User: An exposed leucine in a loop of endoribonuclease YbeY lies at the heart of the site my minibinder covers.

The target sequence is: MNSIEAPSLKSAARKLLNSMNVTVEISNDCDYHWVPEEDVCASWIKSAMDLVDTQRICSISLRFVDEAEAESLSSQFRGQAHAANVLSFPVELPAAVTENLQAEPLGDVVICPAILEREAGEQGKTHQAHCAHLLIHGVLHLLGYQHDDNGRAEAMERLEINALESLGFPNPYLVG

My starting binder is: MDTAEELIEESERLLEELKERLGGRPLFSDIRTLKQLIEALRNSDDPEVIAMLQEIREFLAEKVEENQ

Predicted complex (target, then binder):
Amino acid sequence: MNSIEAPSLKSAARKLLNSMNVTVEISNDCDYHWVPEEDVCASWIKSAMDLVDTQRICSISLRFVDEAEAESLSSQFRGQAHAANVLSFPVELPAAVTENLQAEPLGDVVICPAILEREAGEQGKTHQAHCAHLLIHGVLHLLGYQHDDNGRAEAMERLEINALESLGFPNPYLVG
Amino acid sequence: MDTAEELIEESERLLEELKERLGGRPLFSDIRTLKQLIEALRNSDDPEVIAMLQEIREFLAEKVEENQ
């Protein structure tokens, strides 16, 4: 007999009082001082989640890694010789395991701050704006969005643009 | 039919083997979640716990094979 949730009034009330839909766990493996705090990252991710599924309670593991590790991950898991600015590794746990978790783990997003910083400088963006874009981009990949053809790329980009706009960030796809 | 203790021991072995093969990189969240679940379930003999431990073992065995 599962003892956790013979539903009681207290159990139902606790479920209704859960207020955070997005939790972010940050691991920072490098010495970059501008890396955003967990609550900021959670708010950025929430802007994207609100466009996709407002009732989902989820968690994301966010890792900031140095360029050597980003290169190793890109080579090993994407077959690319150069380091990616962001990589996403969706959760692979079976549903039978994840159903017992209060927050659904979506997987890992890995960002390389060294590359992000260079790109932001080259593109005339703040670190905040570029980081928000890369994080939202990575989370949409965890949710199954892709940009492997023009139709899917346009759909994914629209979500990114809309989420960033709601946060006050400019459209990242308007070069110039 | 394996006991919870046997399933946990096998799962812990497979988890360590998977960590060694991956260096802990692309399944970081999954590995962390599984470690926490296995520890939380260690002393339960609830049949639903046994079923979940079987799912965990099967998942880990599959991932070890995929990463040879």

Reply: The structures and outcomes I describe are all computational predictions, not measurements.

User: One binder mutant combines methionine 52 to glutamine, glutamate 55 to isoleucine and lysine 63 to tyrosine. The originals touch target Asn100, Ala96 and Glu92, respectively. What does this do to the strength of the complex?

Reply: Nothing notable is predicted. Tyr63 trades a salt bridge to target Glu92 for a hydrogen bond, perhaps an even exchange. The starting design remains the current lead.

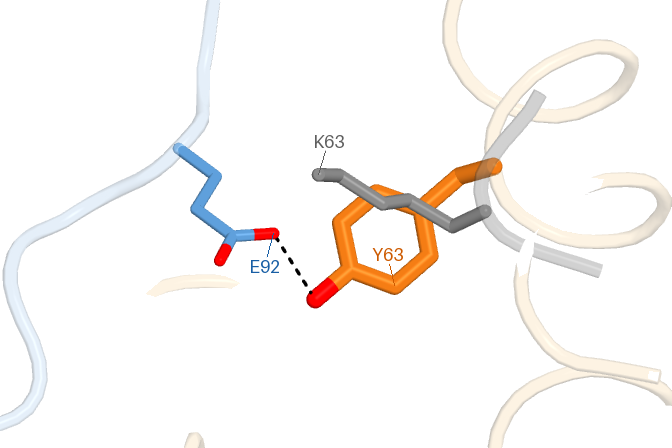
Lysine 63 to tyrosine beside target Glu92, with the old side chain gray, the new one orange and the target blue. These views use one predicted model apiece and draw its polar contacts as dashes; a bond that most other predictions lack is treated as absent in the text.

User: Consider phenylalanine 59 to tryptophan, in helix 3, against target Glu92, Leu93 and Pro94. Does it raise, lower or preserve binding?

Reply: It raises predicted binding and is kept. Tryptophan retains that packing and adds a hydrogen bond to the target's Glu92 backbone, which probably explains the gain.

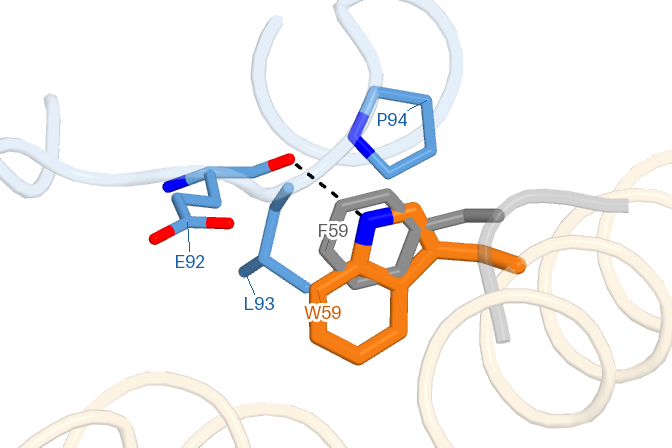
Phenylalanine 59 to tryptophan, with target Glu92, Leu93 and Pro94.

User: Binder loop residue Arg25 only grazes target Arg63, Leu73 and Phe77. Should I expect arginine 25 to proline to boost binding?

Reply: Yes, a boost is predicted, and the edit carries forward. Proline nestles against target Arg63, Leu73, Phe89 and Val110. A compact, uncharged ring plausibly suits this largely hydrophobic patch.

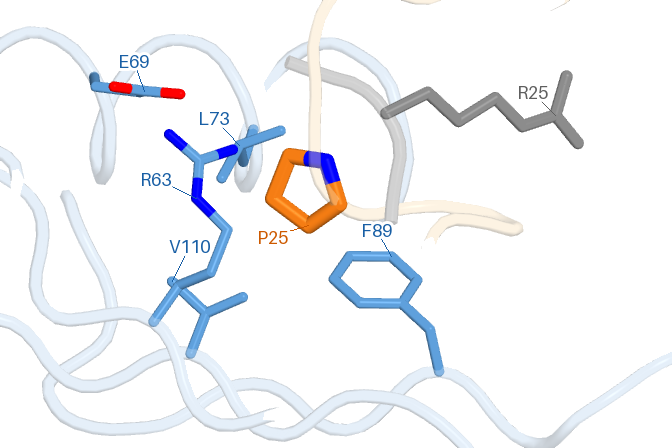
Arginine 25 to proline near target Arg63, Leu73, Phe89 and Val110, with the old binder overlaid on the new pose.

User: Ser29, in binder helix 2, hydrogen-bonds to target Gly107 and Asp108. Would serine 29 to isoleucine make a stronger or weaker candidate?

Reply: Stronger, by prediction, so it joins the current lead. Isoleucine keeps the backbone bond to target Asp108 and reaches Ser59, Ile60, Ser61, Val91 and Pro105, apparently filling space that serine leaves empty.

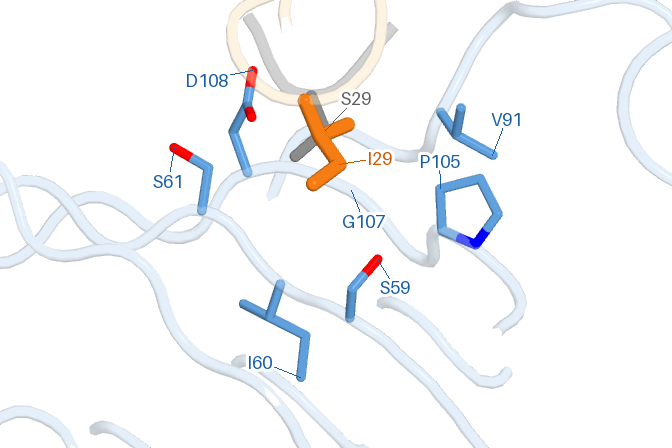
Serine 29 to isoleucine among target Ser59, Ile60, Ser61, Pro105 and Asp108.

User: Binder Phe28 rests on target Arg63, and its backbone bonds to Asp108. Describe the predicted consequence of phenylalanine 28 to threonine.

Reply: Decline. It is a large one, so the edit is dropped. The binder shifts, and the backbone at positions 27 and 28 loses its bonds to target Asp108, with Thr28 bonding to the target's Glu92 backbone instead. Losing that anchorage may be the cost.

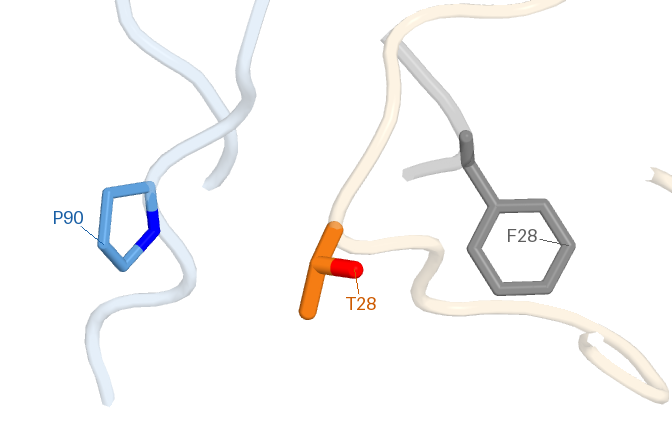
Phenylalanine 28 to threonine near target Pro90, with the old binder overlaid on the new pose.

User: Take proline 25 to serine, leucine 27 to methionine, aspartate 46 to serine and methionine 52 to alanine. Pro25 touches target Phe77, Leu27 meets Glu92 and Asp108, Asp46 skims the target's N-terminal stretch, and Met52 covers its Ala96 and Val97. What happens to the complex?

Reply: It is predicted to weaken greatly, so the current lead stands. The pose moves, and positions 25 and 52 lose their packing. Either loss could matter, but the edits cannot be separated.

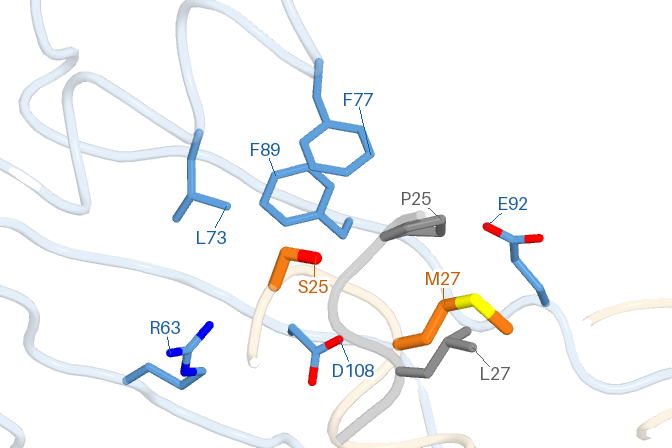
Leucine 27 to methionine and proline 25 to serine, with target Arg63, Phe77, Glu92 and Asp108.

User: Consider phenylalanine 28 to threonine alongside aspartate 30 to alanine and asparagine 67 to tyrosine. Phe28 still leans on target Arg63, Asp30 bonds to the target backbone at Glu92 and Leu93 near Asp108, and Asn67 has no steady partner. Is binding raised, lowered or preserved?

Reply: Raised, in the prediction, and all three edits stay. Thr28 now hydrogen-bonds to target Asp108 through both backbone and side chain, Ala30 touches target Val91, and Tyr67 finds target Phe77. Removing a negative charge near Asp108 may let threonine settle there. An edit that hurts alone can belong to a helpful combination.

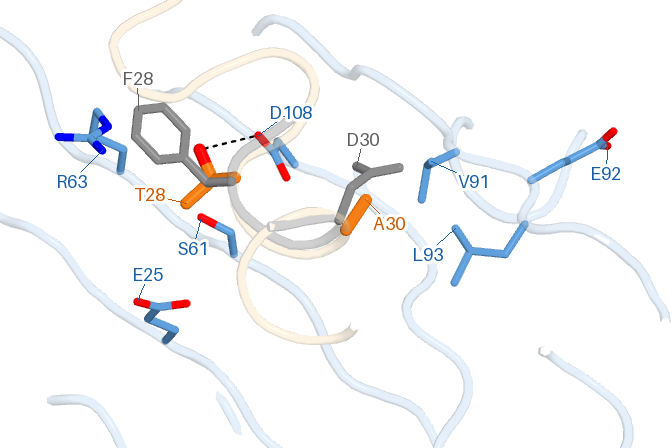
Phenylalanine 28 to threonine and aspartate 30 to alanine, with target Ser61, Arg63, Val91 and Asp108.

User: Glu55, in binder helix 3, touches target Pro94. Should glutamate 55 to alanine boost binding?

Reply: No, expect no real change. Alanine touches the same proline, suggesting the charge contributes little. Glu55 stays.

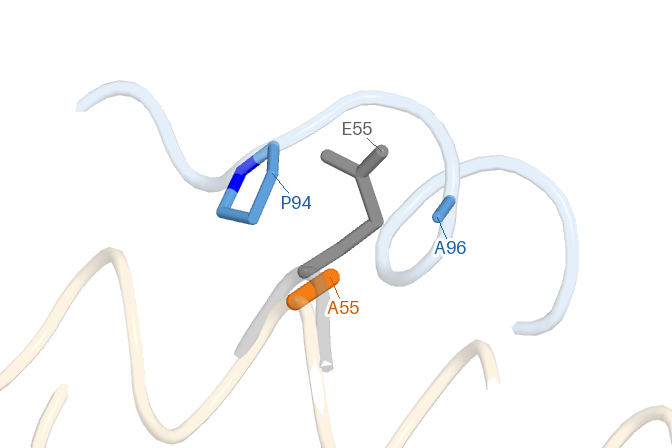
Glutamate 55 to alanine, with target Pro94 and Ala96.

User: Would proline 26 to phenylalanine, isoleucine 29 to valine and valine 49 to tyrosine make a stronger or weaker mutant? The originals contact target Phe77 and Phe89, the surface around Ser61, and Leu9, respectively.

Reply: Far weaker, the prediction suggests, so none is kept. Val29 no longer reaches target Ser61, Tyr49 leaves target Leu9, and binder Thr28 loses its side-chain bond to target Asp108. Phe26 still meets both target rings, but its bulk may disturb its neighbours.

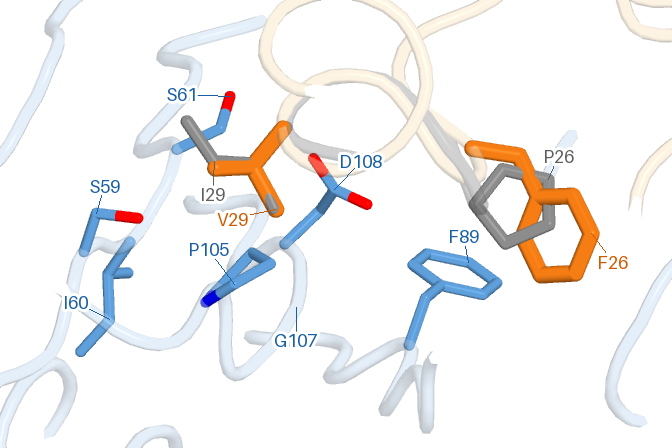
Isoleucine 29 to valine and proline 26 to phenylalanine, with target Ser61, Phe89, Pro105 and Asp108.

User: Now take leucine 27 to phenylalanine, asparagine 43 to aspartate, serine 44 to histidine and aspartate 45 to glutamate. Leu27's backbone bonds to target Asp108, Ser44 bonds to target Pro7, and the others brush target Ala6. The predicted consequence?

Reply: Decline. Phe27 keeps the backbone bond, but binder positions 43 to 45 lose hold of the target's N-terminal stretch, a possible cause. The current lead is unchanged.

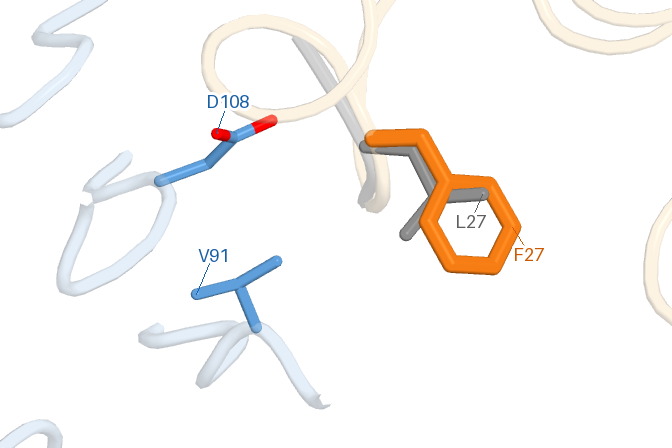
Leucine 27 to phenylalanine, with target Val91 and Asp108.

User: Returning to binder Glu55 on target Pro94, what does glutamate 55 to tyrosine do to the complex?

Reply: It weakens the modelled complex and is set aside. Tyrosine lies against target Ala96 instead, and binder Trp59 loses target Val91. Since smaller replacements seem tolerated, the ring may be too bulky.

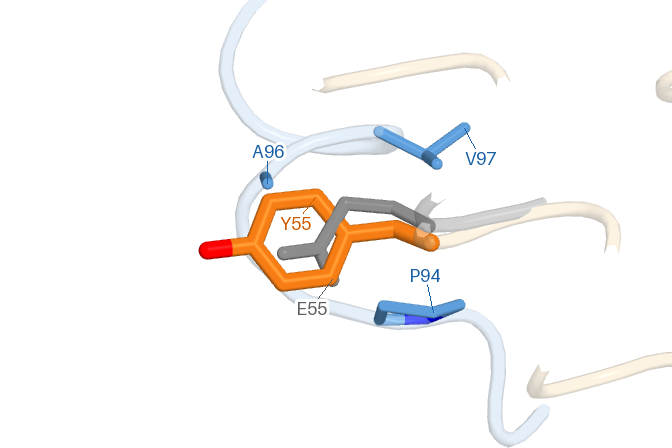
Glutamate 55 to tyrosine, with target Pro94, Ala96 and Val97.

User: Consider proline 25 to glutamate, where proline sits against target Arg63, Phe89 and Val110. Does binding rise, fall or hold?

Reply: Predicted binding falls, so proline stays. The glutamate forms a salt bridge with target Arg63 but also approaches Asp108. Repulsion there, plus charge against a hydrophobic patch, probably outweighs the bridge.

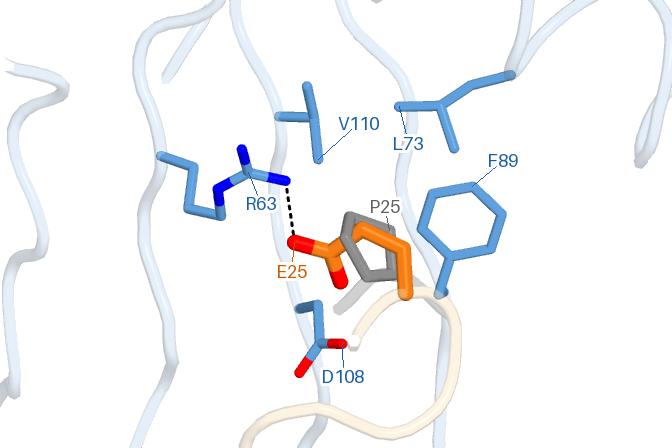
Proline 25 to glutamate, with target Arg63, Phe89, Asp108 and Val110.

User: Should I expect a boost from proline 26 to tryptophan, serine 44 to isoleucine, aspartate 46 to phenylalanine and tryptophan 59 to valine? In order, they currently touch target Phe77 and Phe89, Pro7, Ser8, and the loop from Val91 to Pro94.

Reply: No, expect a steep decline, and the mutant is discarded. The binder cannot be placed reliably, so contacts offer no explanation, although valine lacks tryptophan's broad face and side-chain hydrogen-bond donor.

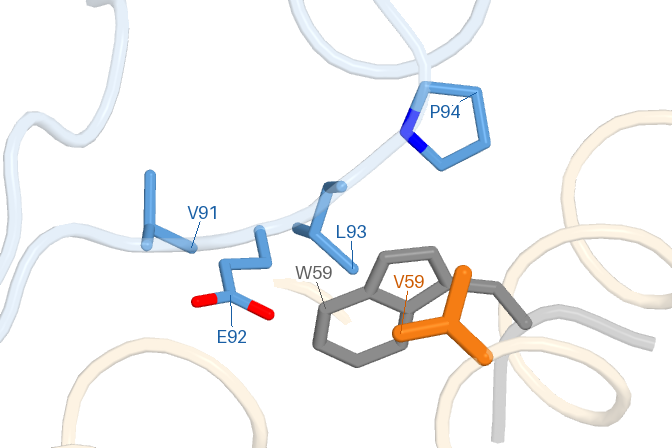
Tryptophan 59 to valine, with target Val91, Glu92, Leu93 and Pro94.

User: Val49, in binder helix 3, touches target Leu9. Would valine 49 to asparagine be stronger or weaker?

Reply: Neither; it is predicted to be about equivalent. The contact disappears, so it probably matters little. Val49 remains.

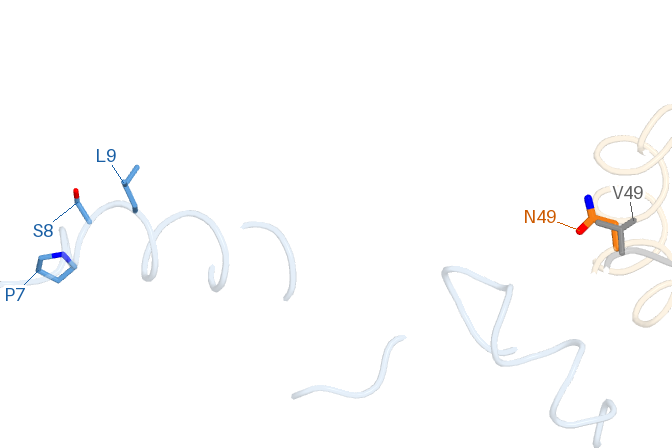
Valine 49 to asparagine, with target Pro7, Ser8 and Leu9.

User: Binder Pro26 lies against target Phe77 and Phe89. Give me a verdict on the predicted effect of proline 26 to valine.

Reply: Decline. Valine touches both rings, but binder Pro25 loses target Phe89, and Thr28 loses its side-chain bond to target Asp108. Proline stays; its rigidity likely positions these neighbours.

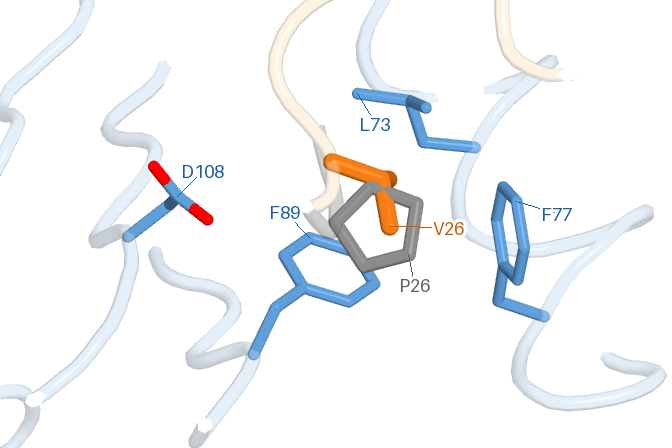
Proline 26 to valine, with target Leu73, Phe77, Phe89 and Asp108.

User: Ile56, in binder helix 3, meets target Val97. What does isoleucine 56 to phenylalanine do to binding strength?

Reply: Nothing notable, as computed, and it is not adopted. The ring also reaches target Leu93, but the binder shifts, and contacts gained and lost around its Pro25 loop may cancel.

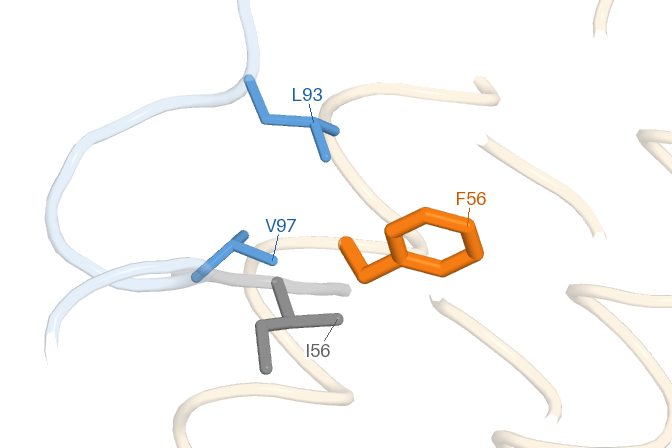
Isoleucine 56 to phenylalanine, with target Leu93 and Val97.

User: Consider arginine 21 to histidine, in helix 1, where arginine has no lasting target contact. Does it raise, lower or preserve binding?

Reply: It preserves predicted binding. Nearby loop contacts rearrange, but histidine also stays off the target, which probably explains the result. The current lead stands.

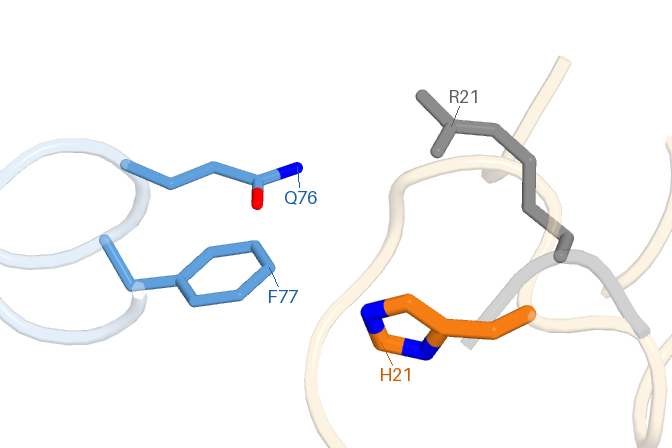
Arginine 21 to histidine, with target Gln76 and Phe77.

User: Should arginine 32 to lysine, threonine 33 to serine, leucine 41 to phenylalanine and isoleucine 56 to methionine boost binding? Arg32 forms a salt bridge with target Glu25, Thr33 touches target Leu101 and Pro105, and the others meet target Leu9 and Val97, respectively.

Reply: Yes, a boost is predicted, making this the current lead. Lys32 and Ser33 keep the same partners, Phe41 lies against target Asn100, and Met56 only grazes target Val97. The new aromatic contact may help, but no edit is isolated.

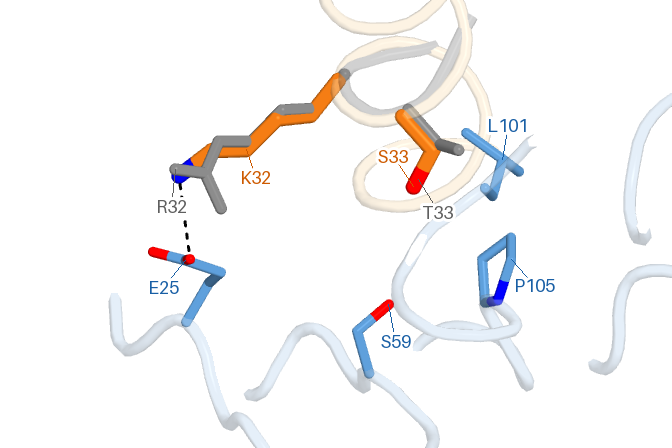
Threonine 33 to serine and arginine 32 to lysine, with target Glu25, Ser59, Leu101 and Pro105.

User: Which design is best overall?

Reply: That mutant, which is predicted to bind far better than the start. Its sequence is: MDTAEELIEESERLLEELKERLGGPPLTIAIKSLKQLIEAFRNSDDPEVIAMLQEMREWLAEKVEEYQ

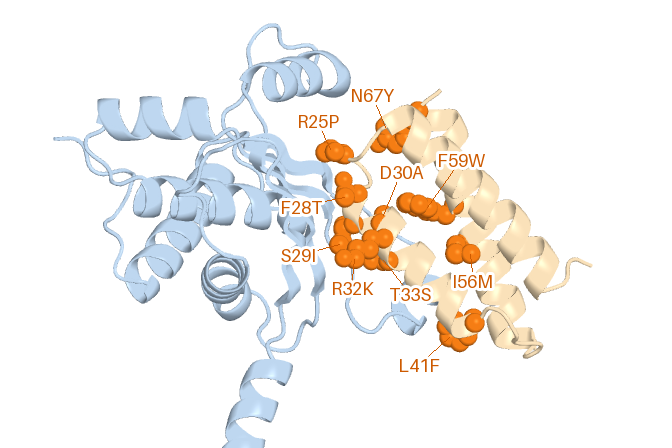
The final complex, with the target pale blue, the binder pale orange and side chains that differ from the start as orange spheres.

User: What does this target want from a binder?

Reply: The predictions favor rigid prolines at binder positions 25 and 26 against the target's Phe77, Phe89 and Val110 patch. They favor backbone hydrogen bonds from positions 27 to 29 to target Asp108, with isoleucine at 29 filling the adjoining space. Threonine at 28 is favored in company with alanine at 30 and tyrosine at 67, but not alone.

Tryptophan at 59 suits the target's Leu93 loop, offering both packing and a hydrogen bond. The best design also keeps a positive charge at 32 facing target Glu25, and hydrophobic side chains at 34, 37, 41 and 52 along the target's stretch from Leu93 to Leu101.

The predictions argue against glutamate at 25, replacing proline at 26, tyrosine at 55 and, less certainly, an acid at 30 or disturbing the binder's loop around Ser44.